Researcher: The target is a bacterial transcriptional regulator of the TetR family, a group of proteins that typically bind DNA and switch genes off. The sequence may be only one domain of it.
Target sequence: MARWEPNARERLVRSAVELFAEQGYEATTVTEIAERAGGLTKTTFFRHFADKREVLFAGQEIHGRIVAEAIAEAPASATPLEMVGLALDGLASSFTEDRRDIGRKLRTVVAHSAELQERSAAKRAALSETMARALRTHGVSELVADLAADLGVRAFYRAFDQWASSADSRTLVEYVPAVFSELKTAVSVLE
The binder is a 63-residue minibinder.
Starting binder sequence: FFFPFYFFDEEEFRRQRKEIKEIYEKYGGQFPEEVREILKEMSETDSVARFLKLMRRLMKALQ

Modelled complex:
Amino acid sequence: MARWEPNARERLVRSAVELFAEQGYEATTVTEIAERAGGLTKTTFFRHFADKREVLFAGQEIHGRIVAEAIAEAPASATPLEMVGLALDGLASSFTEDRRDIGRKLRTVVAHSAELQERSAAKRAALSETMARALRTHGVSELVADLAADLGVRAFYRAFDQWASSADSRTLVEYVPAVFSELKTAVSVLE
Amino acid sequence: FFFPFYFFDEEEFRRQRKEIKEIYEKYGGQFPEEVREILKEMSETDSVARFLKLMRRLMKALQ
């Protein structure tokens, strides 16, 4: 395989997370992020991101695309929850083991900023809407699509939290189905 | 409560697909049939979801 080198966009994201963890979100400037990312400029930063906050949410567009494509490609026989499971597997596949440490740092950074918590909630809602829309296009009724998408997004965040905070060898791809199964079982108990 | 956010984007998808295509064209005959078929499919797909699924299959097949 050819040697992998992080692109400017990835270097900017890594540098931002590290600096936010070291000195705080509010105290960190775009110029500092760019310099830490290998002597890049503020102009280069803004070519990739609208503002400092958005550097932490760079994957939102491709994550939505993965979810929508996985559902569109689901077998005709798949139930709504099976389609959601395929979407979560696709999404989890975009996270490599080397991203676990960054994920842990991000948890800490977001926990200390109301602004980032609000933005994270908005990303979560957008992902759920994208998933529900894909399910509706596949023929799932509106209420069922909304519920299945919400359950799926909750399962993903719970799985990610467990994965990022754990020391075991399980991958995010392995965590997701276990957590999704637990949530499906939990729903049956509500009766 | 937080969401990880960046790891794989559109530009990275296109770059990896191009690398896979180059490997397939230059070295495809040197791989077992299973691996060669996976590389071919990866080089041709416009679906990010399918590409990631195939990448996982490829890594498994290379073990």
């Amino acid at each position: 395989m050819a040697r992998w080198e992080p692109n400017a966009r990835e270097r900017l994201v890594r540098s931002a997370v590290e600096l936010f963890a070291e000195q705080g979100y509010e105290a960190t400037t775009v110029t500092e992020i760019a310099e830490r990312a290998g002597g890049l400029t503020k102009t280069t930063f803004f070519r990739h991101f609208a503002d400092k906050r958005e550097v932490l949410f760079a994957g939102q567009e491709i994550h939505g695309r993965i979810v929508a494509e996985a559902i569109a490609e689901a077998p005709a026989s798949a139930t709504p929850l099976e389609m959601v499971g395929l979407a979560l597997d696709g999404l989890a596949s975009s996270f490599t083991e080397d991203r676990r440490d960054i994920g842990r740092k991000l948890r800490t950074v977001v926990a200390h900023s109301a602004e980032l918590q609000e933005r994270s909630a908005a990303k979560r809602a957008a992902l759920s809407e994208t998933m529900a829309r894909a399910l509706r296009t596949h023929g799932v009724s509106e209420l069922v699509a909304d519920l299945a998408a919400d359950l799926g997004v909750r399962a993903f965040y719970r799985a990610f939290d467990q994965w990022a905070s754990s020391a075991d060898s399980r991958t995010l791809v392995e965590y997701v189905p276990a957590v999704f199964s637990e949530l499906k079982t939990a729903v049956s108990v509500l009766e | 409560f937080f969401f990880p956010f960046y790891f794989f984007d559109e530009e990275e998808f296109r770059r990896q697909r191009k690398e896979i295509k180059e490997i397939y064209e230059k070295y495809g005959g040197q791989f077992p049939e299973e691996v060669r078929e996976i590389l071919k499919e990866m080089s041709e797909t416009d679906s990010v979801a399918r590409f990631l699924k195939l990448m996982r299959r490829l890594m498994k097949a290379l073990q």
What does the site look like, and how does this first template sit on it?

Modeller: The site is mostly helical, with greasy patches such as Ile62, Ile66 and Ile102 set among charges: Arg9, Arg65 and Arg99 on one side of the balance, Glu10, Glu69 and Glu73 on the other. The binder meets it with two regions. Near its start, Tyr6 and Phe7 lie against target Arg99, Asp9 forms a salt bridge with target Arg9, and binder Glu10 forms one with target Arg65. Further along, Ser47 hydrogen-bonds to target Glu73, Val48 covers Ile62, Arg65 and Ile66, Leu52 touches Ile66 and Ser94, and Arg56 pairs with Asp89. The structures and the verdicts are both computed: each statement about binding rests on a predicted score for the interface, not on a measurement.

Researcher: Take the mutant with Val48Met, Arg50Gln and Arg56Pro. Does it retain less affinity for the target than the template?

Modeller: Yes, far less is predicted, so the template stays. In the template, Val48 fills the patch around Ile62 and Ile66, Arg50 only grazes Glu73, and Arg56 holds Asp89 and Ser93. The mutant has no trustworthy modelled placement, so its new contacts can't be read. Losing the charge at position 56 may contribute, but the three mutations can't be separated.

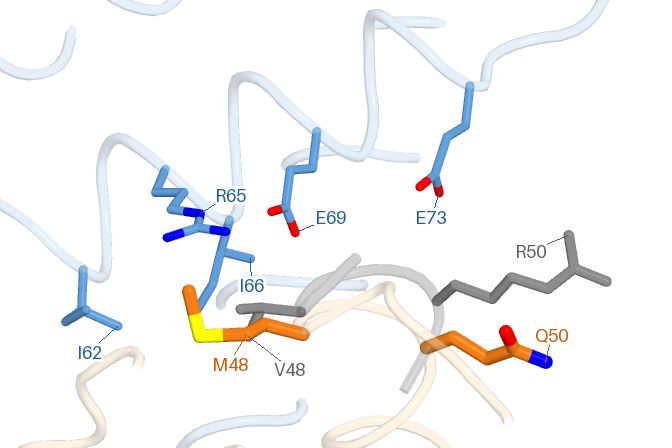
Val48Met and Arg50Gln, with the old side chains in gray, the new ones in orange and target residues Ile62, Arg65, Ile66, Glu69 and Glu73 in blue. These views use one predicted model apiece and draw its polar contacts as dashes; a bond that most other predictions lack is treated as absent in the text.

Researcher: Phe2Tyr, alone. Is it an upgrade over the template for binding?

Modeller: No, it's a predicted sideways move, and the template is kept. Phe2 sits in the loop at the binder's start without a lasting contact on the target, and Tyr2 finds none either. With nothing gained or lost there, an unchanged prediction is unsurprising.

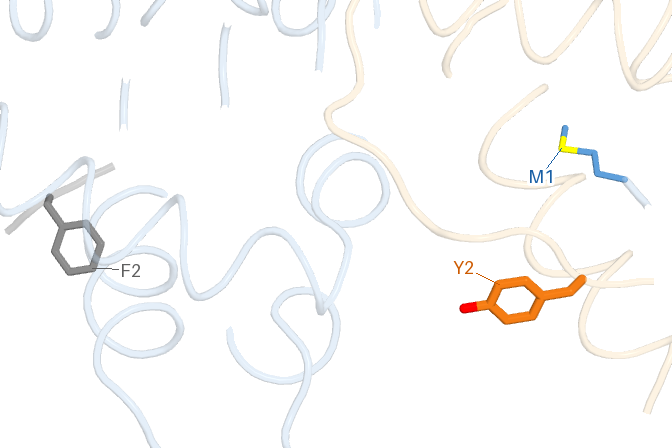
Phe2Tyr, with the old binder laid onto the new pose and target Met1 drawn.

Researcher: Now Arg57Glu, on the helix that carries Val48. Does reversing that charge bring about stronger binding than the template's?

Modeller: No; predicted binding matches the template, which remains in place. Neither Arg57 nor Glu57 has a steady target contact. The modelled pose shifts somewhat, but the charge at this position seems to matter little, probably because no target group is near enough to feel it strongly.

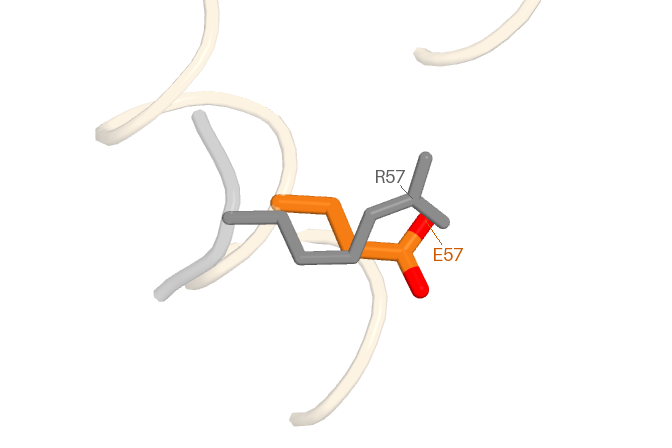
Arg57Glu, with no target residue close enough to be drawn.

Researcher: Phe7Tyr adds a hydroxyl to a residue that does touch the target. Does this mutant retain less affinity than the template?

Modeller: No, it is predicted to retain about the same, and the template stands. Phe7 lies against target Arg99; in a shifted pose, Tyr7 lies against target Glu10 instead. One contact is traded for another, and the two side chains are alike in size and aromaticity, which may be why the balance holds.

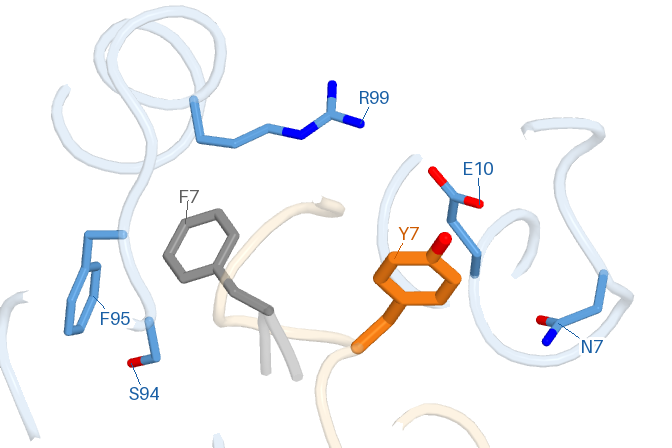
Phe7Tyr, with target residues Asn7, Glu10, Ser94, Phe95 and Arg99.

Researcher: Phe2Gln together with Ser47Tyr. Is the pair an upgrade?

Modeller: No, it's a predicted downgrade, and the template is retained. Gln2 picks up Val110, a contact Phe2 lacks. Ser47 gives up its hydrogen bond to Glu73, and the larger Tyr47 rests against Glu69 and Glu73, while binder Arg50 gains a salt bridge with Glu73. On paper that is several gains for one loss, so the contacts don't explain the result, and neither mutation can be singled out.

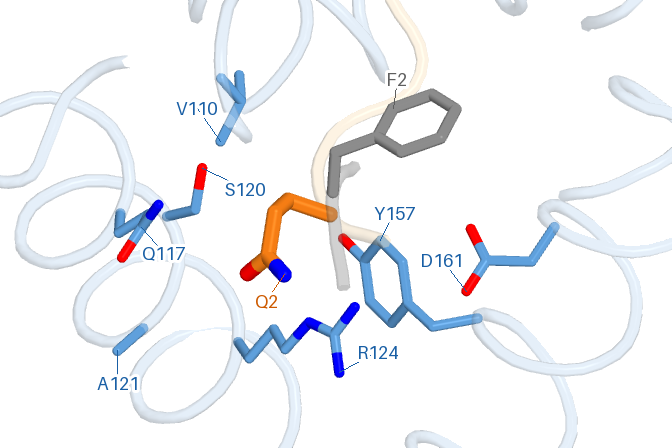
Phe2Gln, with target residues including Val110, Gln117, Arg124 and Tyr157.

Researcher: Phe2Gln again, now with Phe3Leu and Val48Asp. Does this mutant bind more strongly than the template?

Modeller: No, binding is predicted to weaken greatly, and the template doesn't change. Phe2 and Phe3 have no steady contacts to lose, whereas Val48 covers Ile62, Arg65 and Ile66 and its backbone hydrogen-bonds to Glu69. The model finds no dependable pose for the mutant. A negative charge placed by two isoleucines and near Glu69 is a plausible cause, though the three mutations come together.

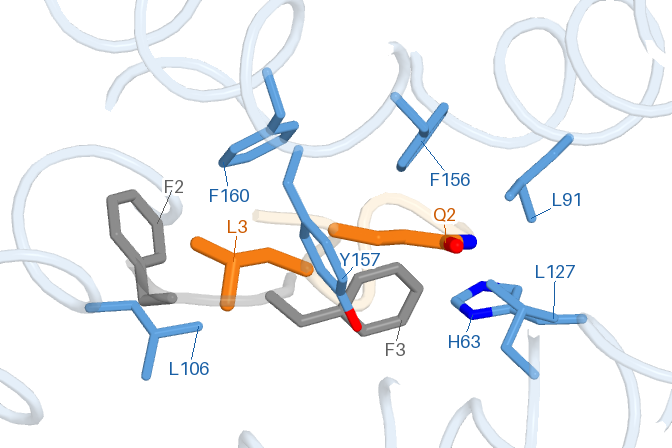
Phe2Gln and Phe3Leu, with the mutant laid onto the earlier design's pose and target residues including His63, Leu91, Phe156 and Phe160.

Researcher: Met55Arg puts a long, charged side chain on the same helix. Does it retain less affinity than the template?

Modeller: No, it is predicted to hold more, and it becomes the new template. Met55 has no steady contact, while the side chain of Arg55 hydrogen-bonds to the backbone of target Ser93. Nearby, Phe8 now touches Ser94 and Leu52 touches Ser93, though Val48 loses Arg65. As the only mutation, Met55Arg earns the credit; the likely reason is that its polar side chain reaches a partner that methionine doesn't use.

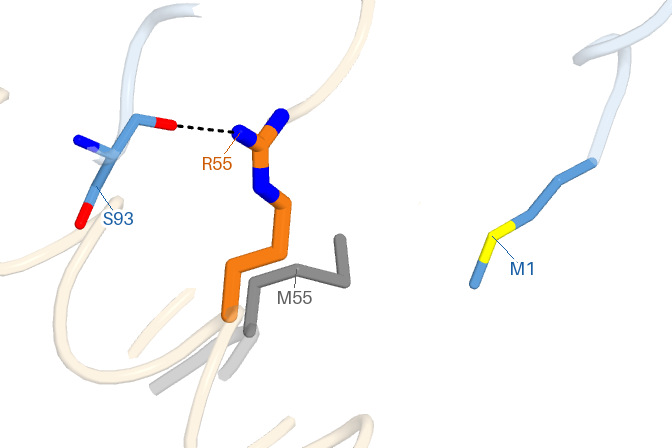
Met55Arg, with target residues Met1 and Ser93.

Researcher: On that template, Phe2Trp, Glu10Arg and Asp46Glu. Is this combination an upgrade?

Modeller: No, it's a predicted downgrade, so the Arg55 template stays. Residue 2 moves from Phe160 to Tyr157, and position 46 keeps its backbone hydrogen bond to Arg65. The biggest change is at position 10: the template's glutamate forms a salt bridge with target Arg65, while Arg10 sits close to that like charge and pairs with Glu61 instead. That repulsion may be the cost, but no single mutation is isolated here.

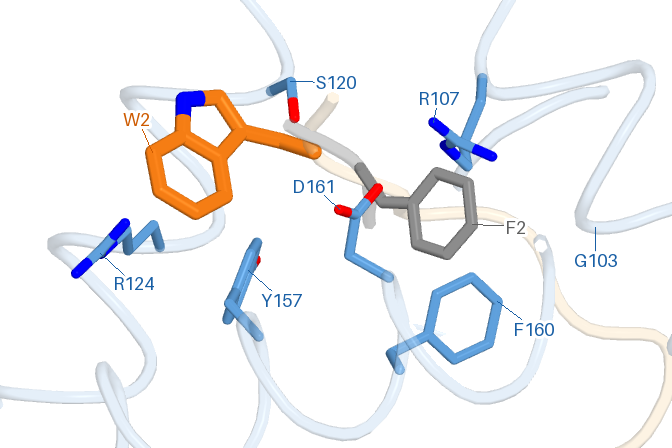
Phe2Trp, with target residues including Arg107, Arg124, Tyr157 and Phe160.

Researcher: Tyr6Ile swaps an aromatic ring for a smaller greasy side chain. Does it bring about stronger binding?

Modeller: No; predicted binding is about the same, and the template holds. Tyr6 only grazes Arg99, whereas Ile6 rests against target Glu10 and Arg14, and its backbone hydrogen-bonds to Arg99. The pose shifts, though, and Ala49 loses Ile66. The gains near one end may be offset by that loss.

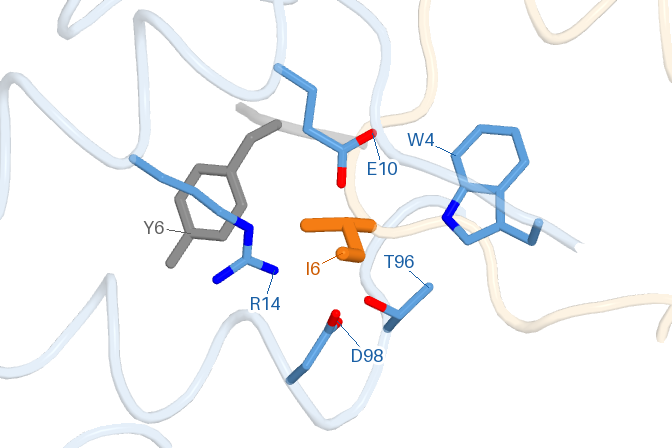
Tyr6Ile, with the old binder laid onto the new pose and target residues Trp4, Glu10, Arg14, Thr96 and Asp98.

Researcher: Phe7Tyr returns, joined by Ser47Phe and Val48Leu. Does this mutant retain less affinity than the template?

Modeller: Yes, far less by prediction, and the template is unchanged. It has Phe7 against target Glu10, Ser47 hydrogen-bonded to Glu73, and Val48 over Ile62 and Ile66. The mutant has no reliable pose to compare. Phe7Tyr is neutral by itself in the starting design, so suspicion falls on positions 47 and 48, where both side chains get bulkier, without showing which matters.

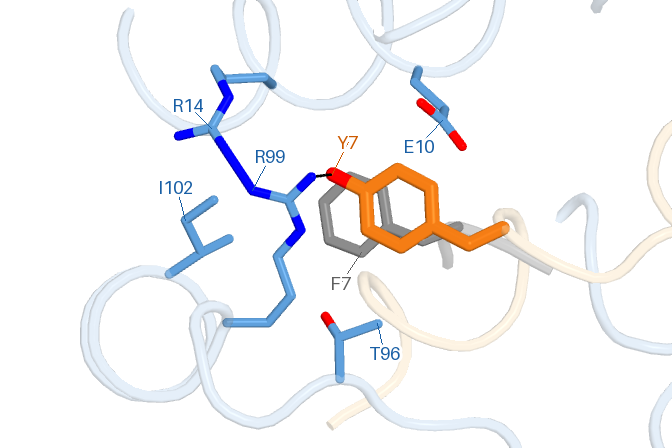
Phe7Tyr, with target residues Glu10, Arg14, Thr96, Arg99 and Ile102.

Researcher: Glu12Thr, Glu19Phe and Leu52Trp. Is this triple mutant an upgrade?

Modeller: No, a downgrade is predicted, and the template carries on. There are new contacts: Thr12 hydrogen-bonds to target Glu10, and Phe19 lies against Ala2, Arg3 and Trp4. But the pose shifts, Trp52 keeps Ser93 and Ser94 while losing Ile66, Phe8 leaves Ser94, and Arg55 loses its hydrogen bond to Ser93. The large tryptophan may fit poorly where leucine sits, though the trio can't be untangled.

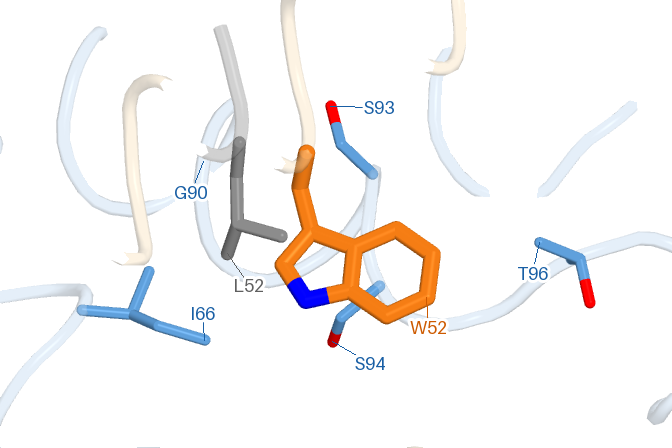
Leu52Trp, with target residues Ile66, Gly90, Ser93, Ser94 and Thr96.

Researcher: Asp46Asn removes a negative charge beside Ser47. Does binding become stronger than the template's?

Modeller: No; the prediction is a match, and the template stays. Before and after, residue 46 hydrogen-bonds to target Arg65 through its backbone. That contact doesn't depend on the side chain's charge, which probably explains the tolerance, even with a shift in pose.

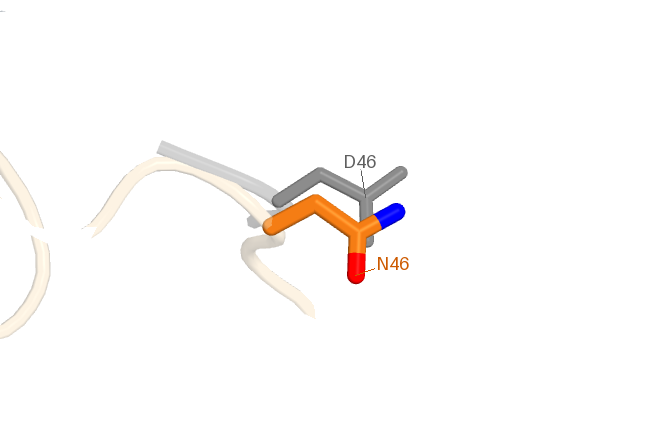
Asp46Asn, with no target residue close enough to be drawn.

Researcher: Phe5Ser, Tyr6Ile and Met59Glu together. Does this mutant retain less affinity than the template?

Modeller: No, it is predicted to hold more, and all three mutations pass into the new template. Phe5 only grazes Phe95; Ser5 rests against it and also hydrogen-bonds to His63. Ile6 now reaches Val13 and Ile102, a greasy match. Residue 59 has no steady contact either way. Tyr6Ile is neutral alone on the same template, so the gain needs Phe5Ser, Met59Glu or the combination; which one is open.

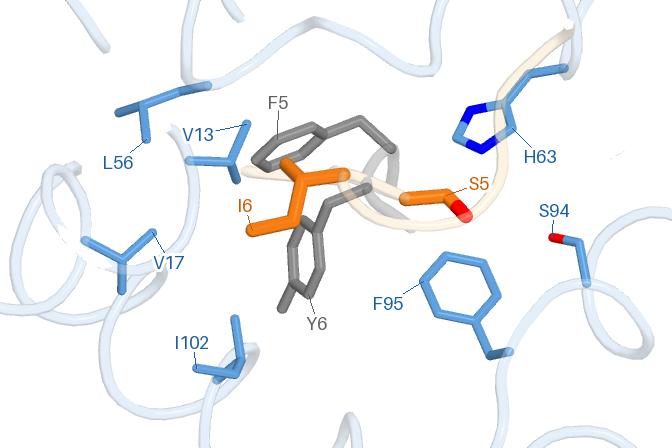
Phe5Ser and Tyr6Ile, with target residues including Val13, His63, Phe95 and Ile102.

Researcher: Phe7Ile with Ile23Leu. Is the double mutant an upgrade over this template?

Modeller: Yes, it's a predicted upgrade, and both mutations are carried forward. Phe7 touches target Glu10, Val13 and Arg99; Ile7 keeps the first two and swaps Arg99 for Arg9. Residue 23 has no steady contact before or after. In the shifted pose, Phe8 gains Ile66 and Arg56 gains Val173. A smaller residue at position 7 may let its neighbours settle closer, but the pair isn't split.

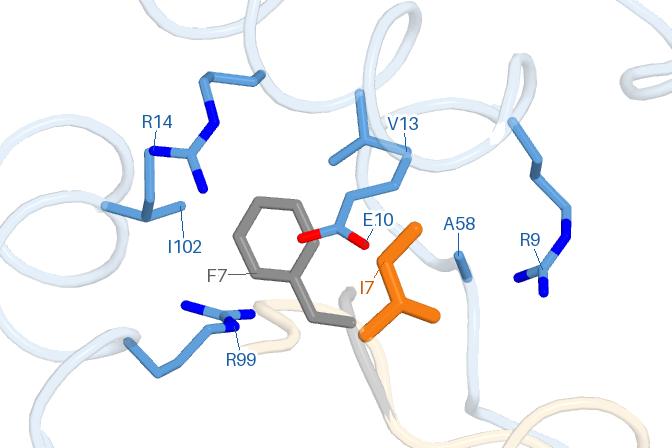
Phe7Ile, with target residues including Arg9, Glu10, Val13 and Arg99.

Researcher: Val48Asn, alone. Does it bring about stronger binding than the template's?

Modeller: No, binding is predicted to weaken greatly, and the template stays. Asn48 keeps the backbone hydrogen bond to Glu69 but loses Ile62, Arg65 and Ile66. Ile6 also loses its backbone bond to Arg99, and Ile7 its contacts with Arg9 and Glu10. Here the mutation is isolated: a polar side chain is likely a poor substitute for valine against the isoleucines.

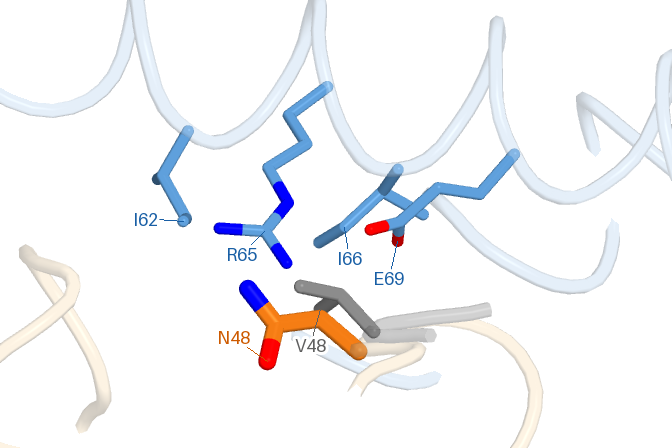
Val48Asn, with target residues Ile62, Arg65, Ile66 and Glu69.

Researcher: Which design is the overall best, then?

Modeller: The template holding Phe5Ser, Tyr6Ile, Phe7Ile, Ile23Leu, Met55Arg and Met59Glu. It is predicted to bind far better than the start, with a confident modelled interface.
Final binder sequence: FFFPSIIFDEEEFRRQRKEIKELYEKYGGQFPEEVREILKEMSETDSVARFLKLRRRLEKALQ

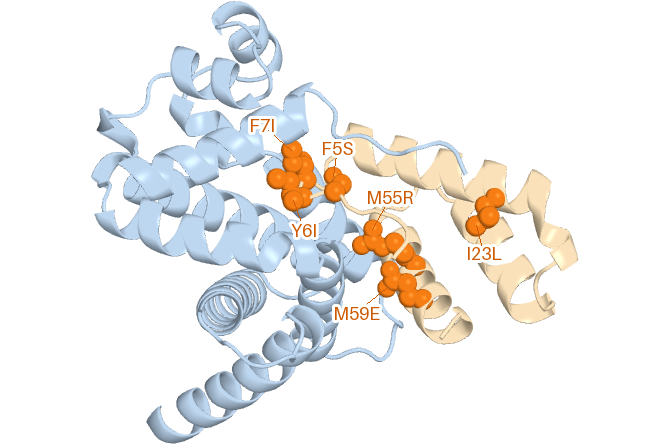
The whole final complex, with the target in pale blue, the binder in pale orange and the side chains that differ from the start as orange spheres.

Researcher: So what does this target want from a binder?

Modeller: The predictions favor a compact, greasy residue at position 48, against Ile62 and Ile66. Valine serves there; asparagine alone is very costly, and the mutants carrying methionine, aspartate or leucine also fare far worse, though in company. Leu52 extends that patch, and the one mutant with tryptophan there does worse.

Around it, charge should be matched. Asp9 and Glu10 suit target Arg9 and Arg65, so a positive charge at position 10 is best avoided. Arg56 suits Asp89, and Arg55, the clearest single gain, reaches the backbone of Ser93. A small serine at 47 can bond to Glu73; both mutants with bulky aromatics there lose ground, again alongside other changes.

In the opening loop, serine at 5 and isoleucine at 6 and 7 belong to the best design, but their separate shares are unsettled. Positions without steady contacts, such as 57, look tolerant, and at 46 the backbone does the work, so asparagine is accepted. Whether any of these designs really binds is still unknown.